# Substitutions in an antibody Fv against a DUF3850 domain-containing protein

The surface this antibody covers on its target, a DUF3850 domain-containing protein, includes a loop rich in small residues, a short helix, and strands bearing lysine and arginine side chains.

Target sequence: MTKSTITREPITHDLKIYPDFFSAVCTGVKRAELRKNDRDYLVGDTLHLMETPRGSCHRTGEYINVTITHIADVGEWMPGYVLLSVEIQELRKAAMDSEPPHVHAQQLRESAK

Starting Fv: VH: QVQLQQSGAELARPGASVKLSCKASGYNFSTYALNWVKQRTGQGLEWIGEIIIELDKIYYNEKFKGKATLTADKSSSTAYMQLSSLTSEDSAVYFCTRLTEDITSDFSGFGYWGQGTLVTVSA VL: QAVVTQESALTTSPGETVTLTCRSSTGAITKGNDANWVQEKPDHLFTGLIGGTNERIPGVPARFSGSLIGDKAALTITGAQTEDEAIYFCALFDNGQWVFGGGTKLTVL

All structures and changes in binding here come from computation, not experiment. Numbering is sequential along each chain. Binder residues are labelled heavy or light, and unlabelled residues belong to the target. Each candidate is built from and compared with the incumbent, the best design so far.

## Heavy I to P at position 103

Heavy I103, in CDR-H3, lies against K16, I17 and Y18, and its backbone hydrogen-bonds to R35. With proline, predicted binding is stronger, and this candidate becomes the incumbent.

Proline keeps only the Y18 contact, but neighbouring heavy T104 gains contact with L34 and a backbone hydrogen bond to K36. The ring probably stiffens the loop in a shape that suits the target's strand.

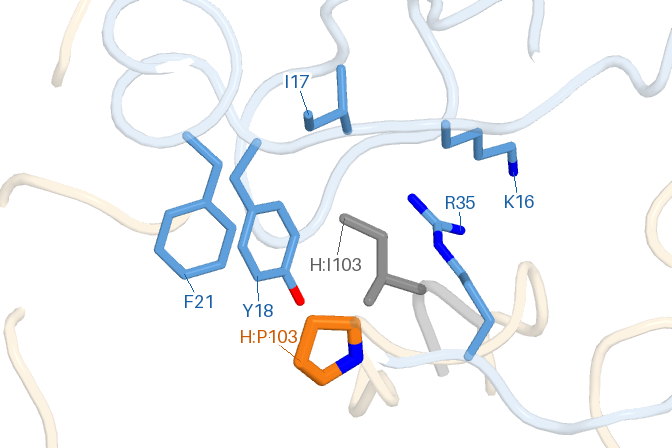
Heavy I to P at position 103 near K16, Y18 and R35, with the old side chain gray, the new one orange and target residues blue. Only one of the repeated predictions is pictured each time, with dashes for its possible hydrogen bonds; the text counts only contacts that most of the models share.

## Heavy Y to F at position 32 and Y to W at position 59

Heavy Y32 (CDR-H1) rests on R54, and heavy Y59 (CDR-H2) on H58. Predicted binding is essentially unchanged, so the incumbent stays. Both new rings keep the same partners, suggesting that neither tyrosine hydroxyl is essential.

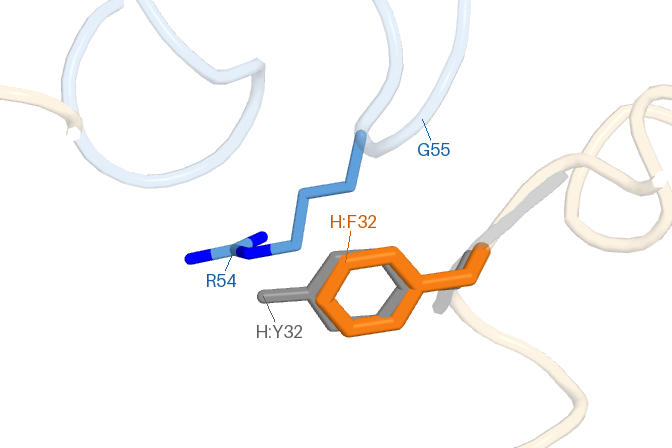
Heavy Y to F at position 32, beside R54 and G55.

## Heavy T to V at position 104

Heavy T104 touches L34, R35 and Y81 and forms a backbone bond with K36. Valine brings a predicted loss and is dropped.

The backbone bond survives, but the R35 contact goes, as does the salt bridge from heavy D106 to R35. Valine is nearly threonine's shape, so the hydroxyl may help organise this polar patch.

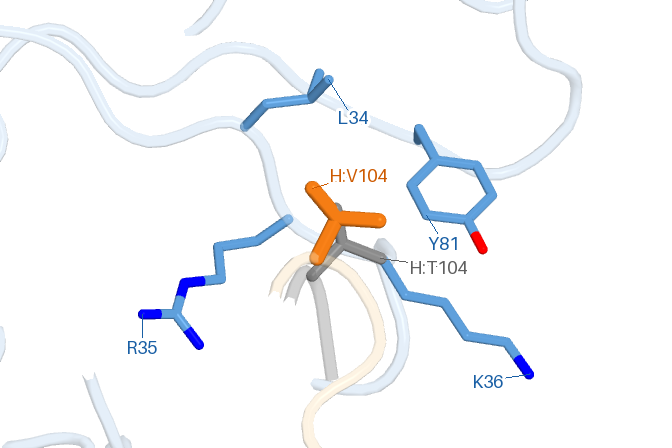
Heavy T to V at position 104, among L34, R35, K36 and Y81.

## Heavy Y to F at position 32

Here the substitution at heavy Y32, which leans on R54, comes alone. Predicted binding holds steady, and the incumbent remains. Phenylalanine still meets R54, so the ring appears sufficient.

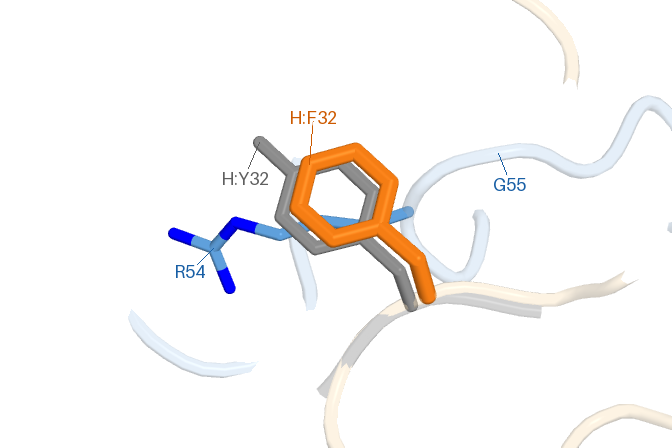
Heavy Y to F at position 32, with R54 and G55.

## Heavy A to L at position 33

Heavy A33, in CDR-H1, sits against G55 and S56 and shares a backbone hydrogen bond with R54. Predicted binding is far weaker with leucine, which is discarded.

Leucine touches all three residues, but the backbone bond disappears, and heavy E50 and heavy L99 no longer nestle against S56. The larger side chain likely prevents the close approach that bond requires.

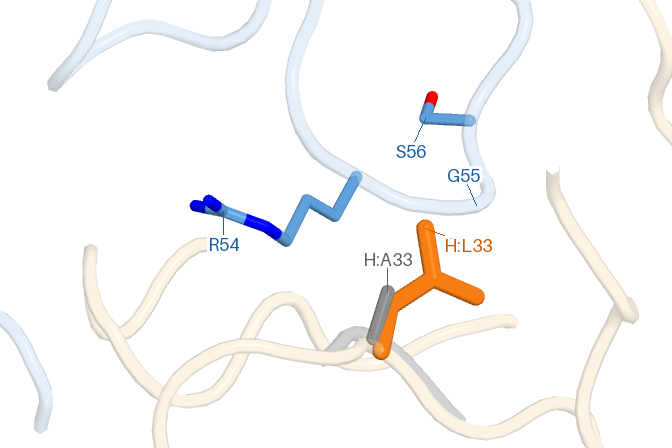
Heavy A to L at position 33 near R54, G55 and S56, with the old binder laid onto the new pose.

## Heavy P to M at position 103

Heavy P103 rests against Y18. Methionine reduces predicted binding, so proline stays.

Methionine recovers the original isoleucine's contacts, while heavy T104 loses R35 and heavy D106 loses L15. This supports the idea that loop shape matters more here than side-chain reach.

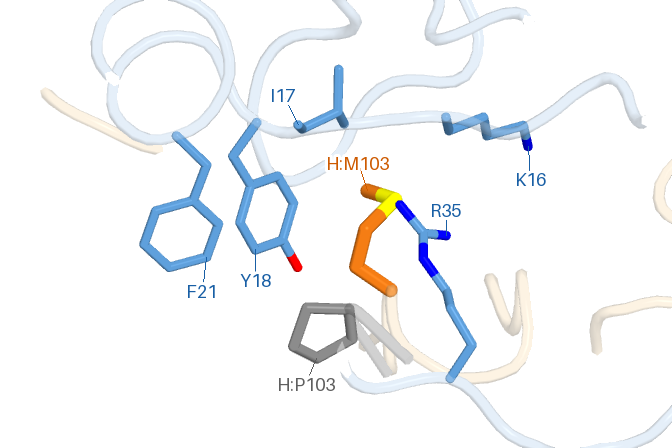
Heavy P to M at position 103, near K16, I17, Y18 and R35.

## Heavy Y to R at position 59 and L to H at position 99

Heavy Y59 contacts H58, while heavy L99, in CDR-H3, covers G55 and S56. The pair leaves predicted binding about level and is not kept. Arginine still reaches H58 and histidine retains G55, apparently enough despite the lost S56 contact.

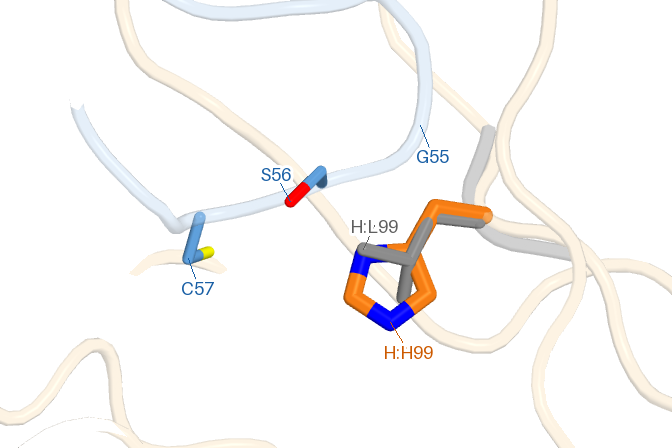
Heavy L to H at position 99, by G55, S56 and C57.

## Heavy T to W at position 31 and Y to Q at position 59

Heavy T31, in CDR-H1, only grazes R54, and heavy Y59 lies along H58. There is no clear predicted change, and the incumbent stands. Tryptophan gets no better hold on R54. Glutamine keeps the H58 contact and adds a hydrogen bond, without evident benefit.

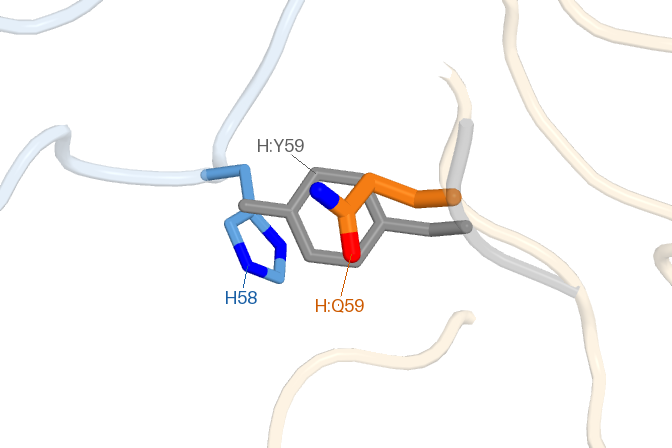
Heavy Y to Q at position 59, next to H58.

## Light D to E at position 34 and T to A at position 53

Light D34 (CDR-L1) forms a salt bridge with K16 and touches C57, whereas light T53 (CDR-L2) has no lasting target contact. Predicted binding is much the same, and neither substitution is adopted. Glutamate preserves the charge and both interactions, and alanine also stays clear of the target.

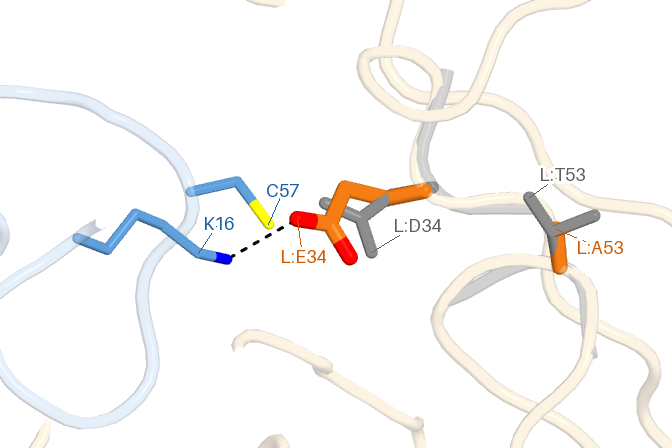
Light D to E at position 34 and T to A at position 53, with K16 and C57.

## Heavy T to I at position 104 and light F to Y at position 93

Heavy T104 meets L34, R35, K36 and Y81, while light F93, in CDR-L3, lies against C57 and H58. The result is a large predicted loss, and the incumbent stays.

Isoleucine loses the K36 backbone bond, and heavy D106 loses its L15 contact and its bonds to K16 and R35. Tyrosine hydrogen-bonds to the C57 backbone but leaves H58. Either substitution could be responsible.

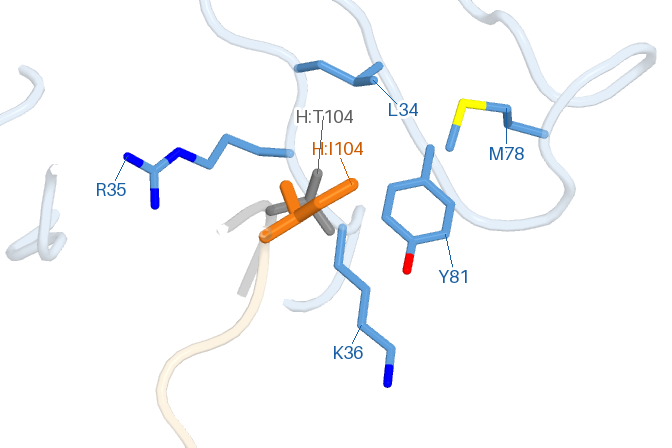
Heavy T to I at position 104, near L34, R35, K36 and Y81.

## Heavy D to Y at position 106 and light F to Y at position 93

Heavy D106, in CDR-H3, forms salt bridges with R35 and R39, hydrogen-bonds to the K16 backbone, and touches L15 and K16. Light F93 contacts C57 and H58. Predicted binding is sharply reduced, and the pair is rejected.

Heavy Y106 merely rests on K16, and light Y93 again lacks the H58 contact. Removing an acid from beside two arginines is plausibly costly, though the light substitution may contribute.

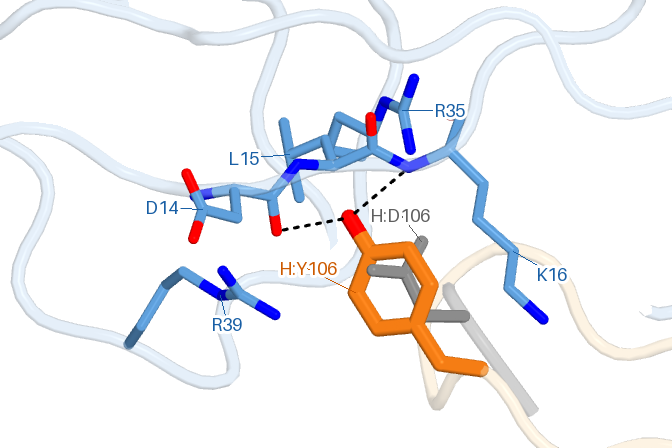
Heavy D to Y at position 106, with L15, K16, R35 and R39.

## Heavy T to I at position 104 and light G to F at position 96

Heavy T104 lies along the L34 to K36 strand and Y81, and light G96, in CDR-L3, bonds to H58 through its backbone. Predicted binding is weaker, so both are dropped.

The new residues keep these interactions, and phenylalanine adds side-chain contact with H58. Yet the salt bridge from heavy D106 to R35 breaks, as with every replacement of heavy T104, making it a likely but unproven cause.

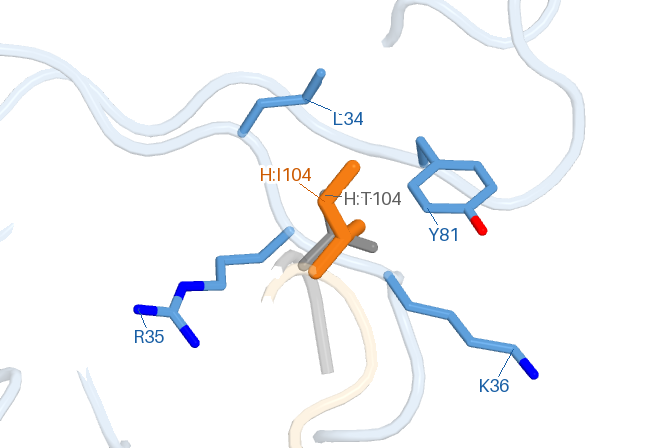
Heavy T to I at position 104, alongside L34, R35, K36 and Y81.

## Heavy T to I at position 31 and E to S at position 101

Heavy T31 skims R54, while heavy E101, in CDR-H3, hydrogen-bonds to Y18 and the G55 backbone. Predicted binding is improved, making this candidate the incumbent.

Isoleucine settles against R54. Serine keeps the G55 bond and rests on Y18, which now bonds to the backbone of heavy D102. Better nonpolar contact with the arginine and a smaller, uncharged residue beside Y18 could each help, but their effects cannot be separated.

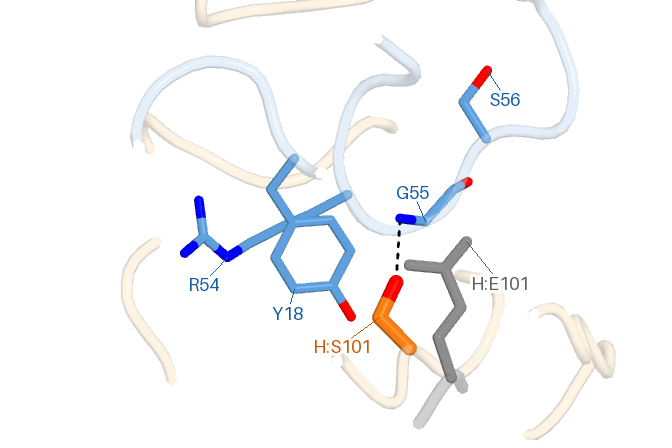
Heavy E to S at position 101, with Y18, R54, G55 and S56.

## Heavy Y to H at position 59 and light D to E at position 34

Heavy Y59 touches H58, and light D34 pairs with K16 and contacts C57. Predicted binding hardly moves, so the incumbent is retained. Both replacements keep their partners, again suggesting tolerant positions.

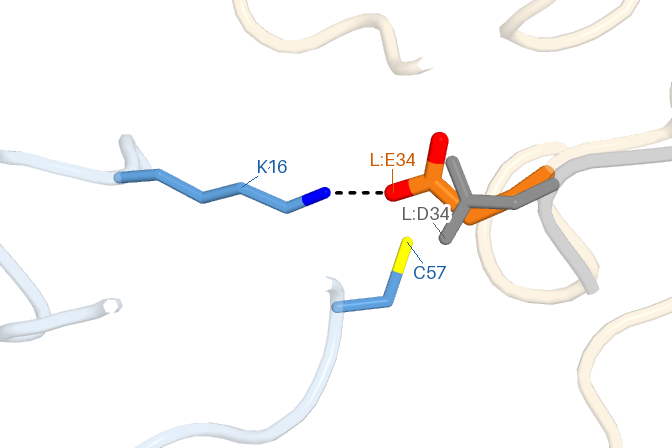
Light D to E at position 34, beside K16 and C57.

## Heavy L to G at position 99

Heavy L99 sits against G55. Glycine gives a predicted loss and is not kept.

It scarcely reaches G55, and new hydrogen bonds from heavy S108 to the G55 and S56 backbone do not compensate. Since histidine was tolerated in a pair, this site probably needs bulk more than leucine specifically.

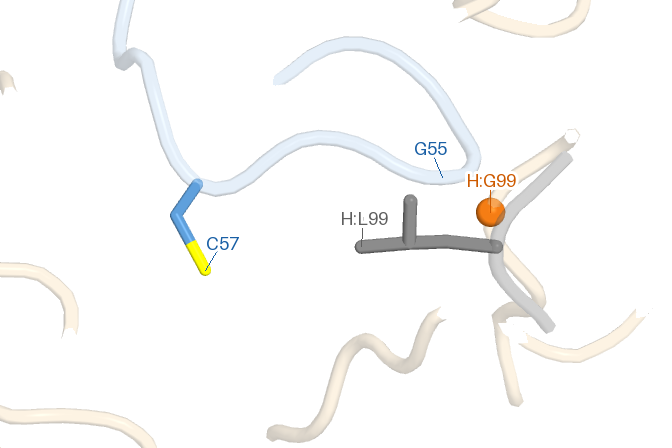
Heavy L to G at position 99, near G55 and C57.

## Heavy A to M at position 33 and light F to L at position 93

Heavy A33 bonds to the R54 backbone and touches S56, while light F93 covers C57 and H58. Predicted binding falls steeply, and the incumbent remains.

Methionine touches G55 and S56 but forfeits the R54 bond, and heavy S101 loses its bond to G55. Light L93 keeps only C57. Crowding at heavy position 33 would fit the earlier leucine result, although both substitutions may matter.

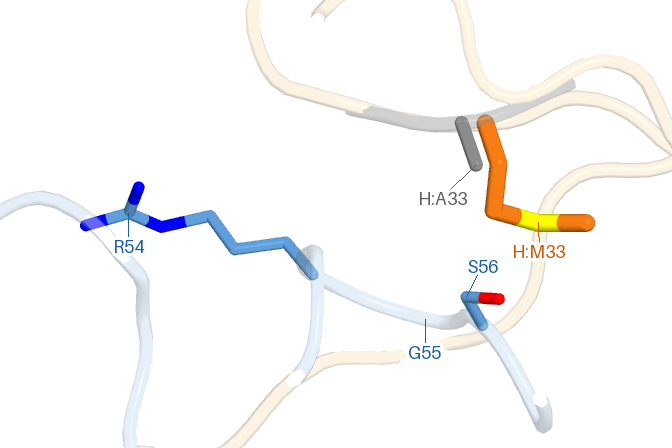
Heavy A to M at position 33, by R54, G55 and S56.

## Heavy S to I at position 108

Heavy S108, in CDR-H3, only brushes S56 and C57. Predicted binding is effectively unchanged, so serine stays. Isoleucine makes fuller contact with G55, S56 and C57, and the contacts do not explain why this brings no gain.

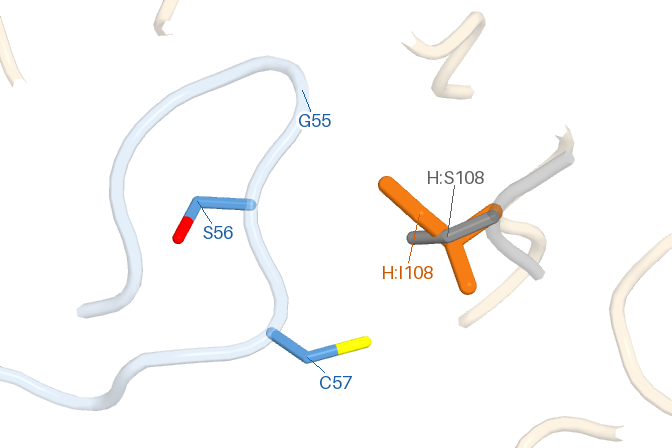
Heavy S to I at position 108, with G55, S56 and C57.

## The resulting design and the target's preferences

The best design carries three heavy substitutions: T to I at position 31, E to S at position 101, and I to P at position 103. Its predicted binding is far stronger than the starting design's, with a confidently modelled interface.

Final Fv: VH: QVQLQQSGAELARPGASVKLSCKASGYNFSIYALNWVKQRTGQGLEWIGEIIIELDKIYYNEKFKGKATLTADKSSSTAYMQLSSLTSEDSAVYFCTRLTSDPTSDFSGFGYWGQGTLVTVSA VL: QAVVTQESALTTSPGETVTLTCRSSTGAITKGNDANWVQEKPDHLFTGLIGGTNERIPGVPARFSGSLIGDKAALTITGAQTEDEAIYFCALFDNGQWVFGGGTKLTVL

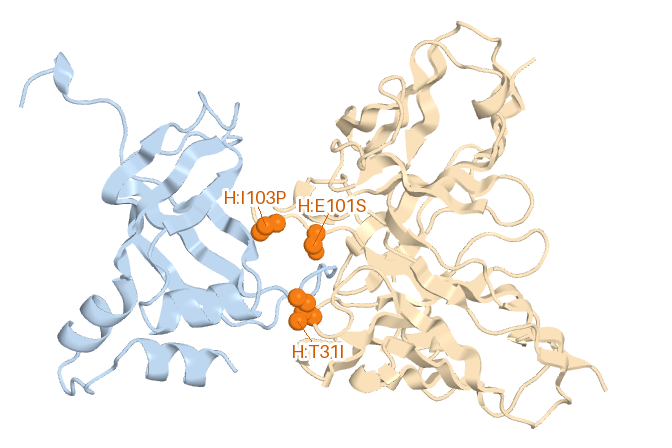
The whole final complex, with the target pale blue, the binder pale orange and side chains that differ from the start as orange spheres.

Along the target's P53 to H58 loop, the predictions favor a close fit: small alanine at heavy 33, a substantial side chain at heavy 99, and a ring at heavy 32 against R54. Isoleucine at heavy 31 and serine at heavy 101 are favored as a pair. Heavy E50 hydrogen-bonds to S56 and H58 in the final model, though it was never varied.

Across Y18 and the basic patch, the predictions favor proline at heavy 103, threonine at heavy 104 and, on evidence from paired substitutions, aspartate at heavy 106 facing R35 and R39. Either acid suits light 34 opposite K16, and heavy 59 accepts varied side chains.

They disfavor bulk at heavy 33, glycine at heavy 99 and nonpolar replacements at heavy 104. Light F93 is safest kept, although it was only changed in pairs. Extra contacts offer little predicted benefit when they cost existing backbone bonds or salt bridges.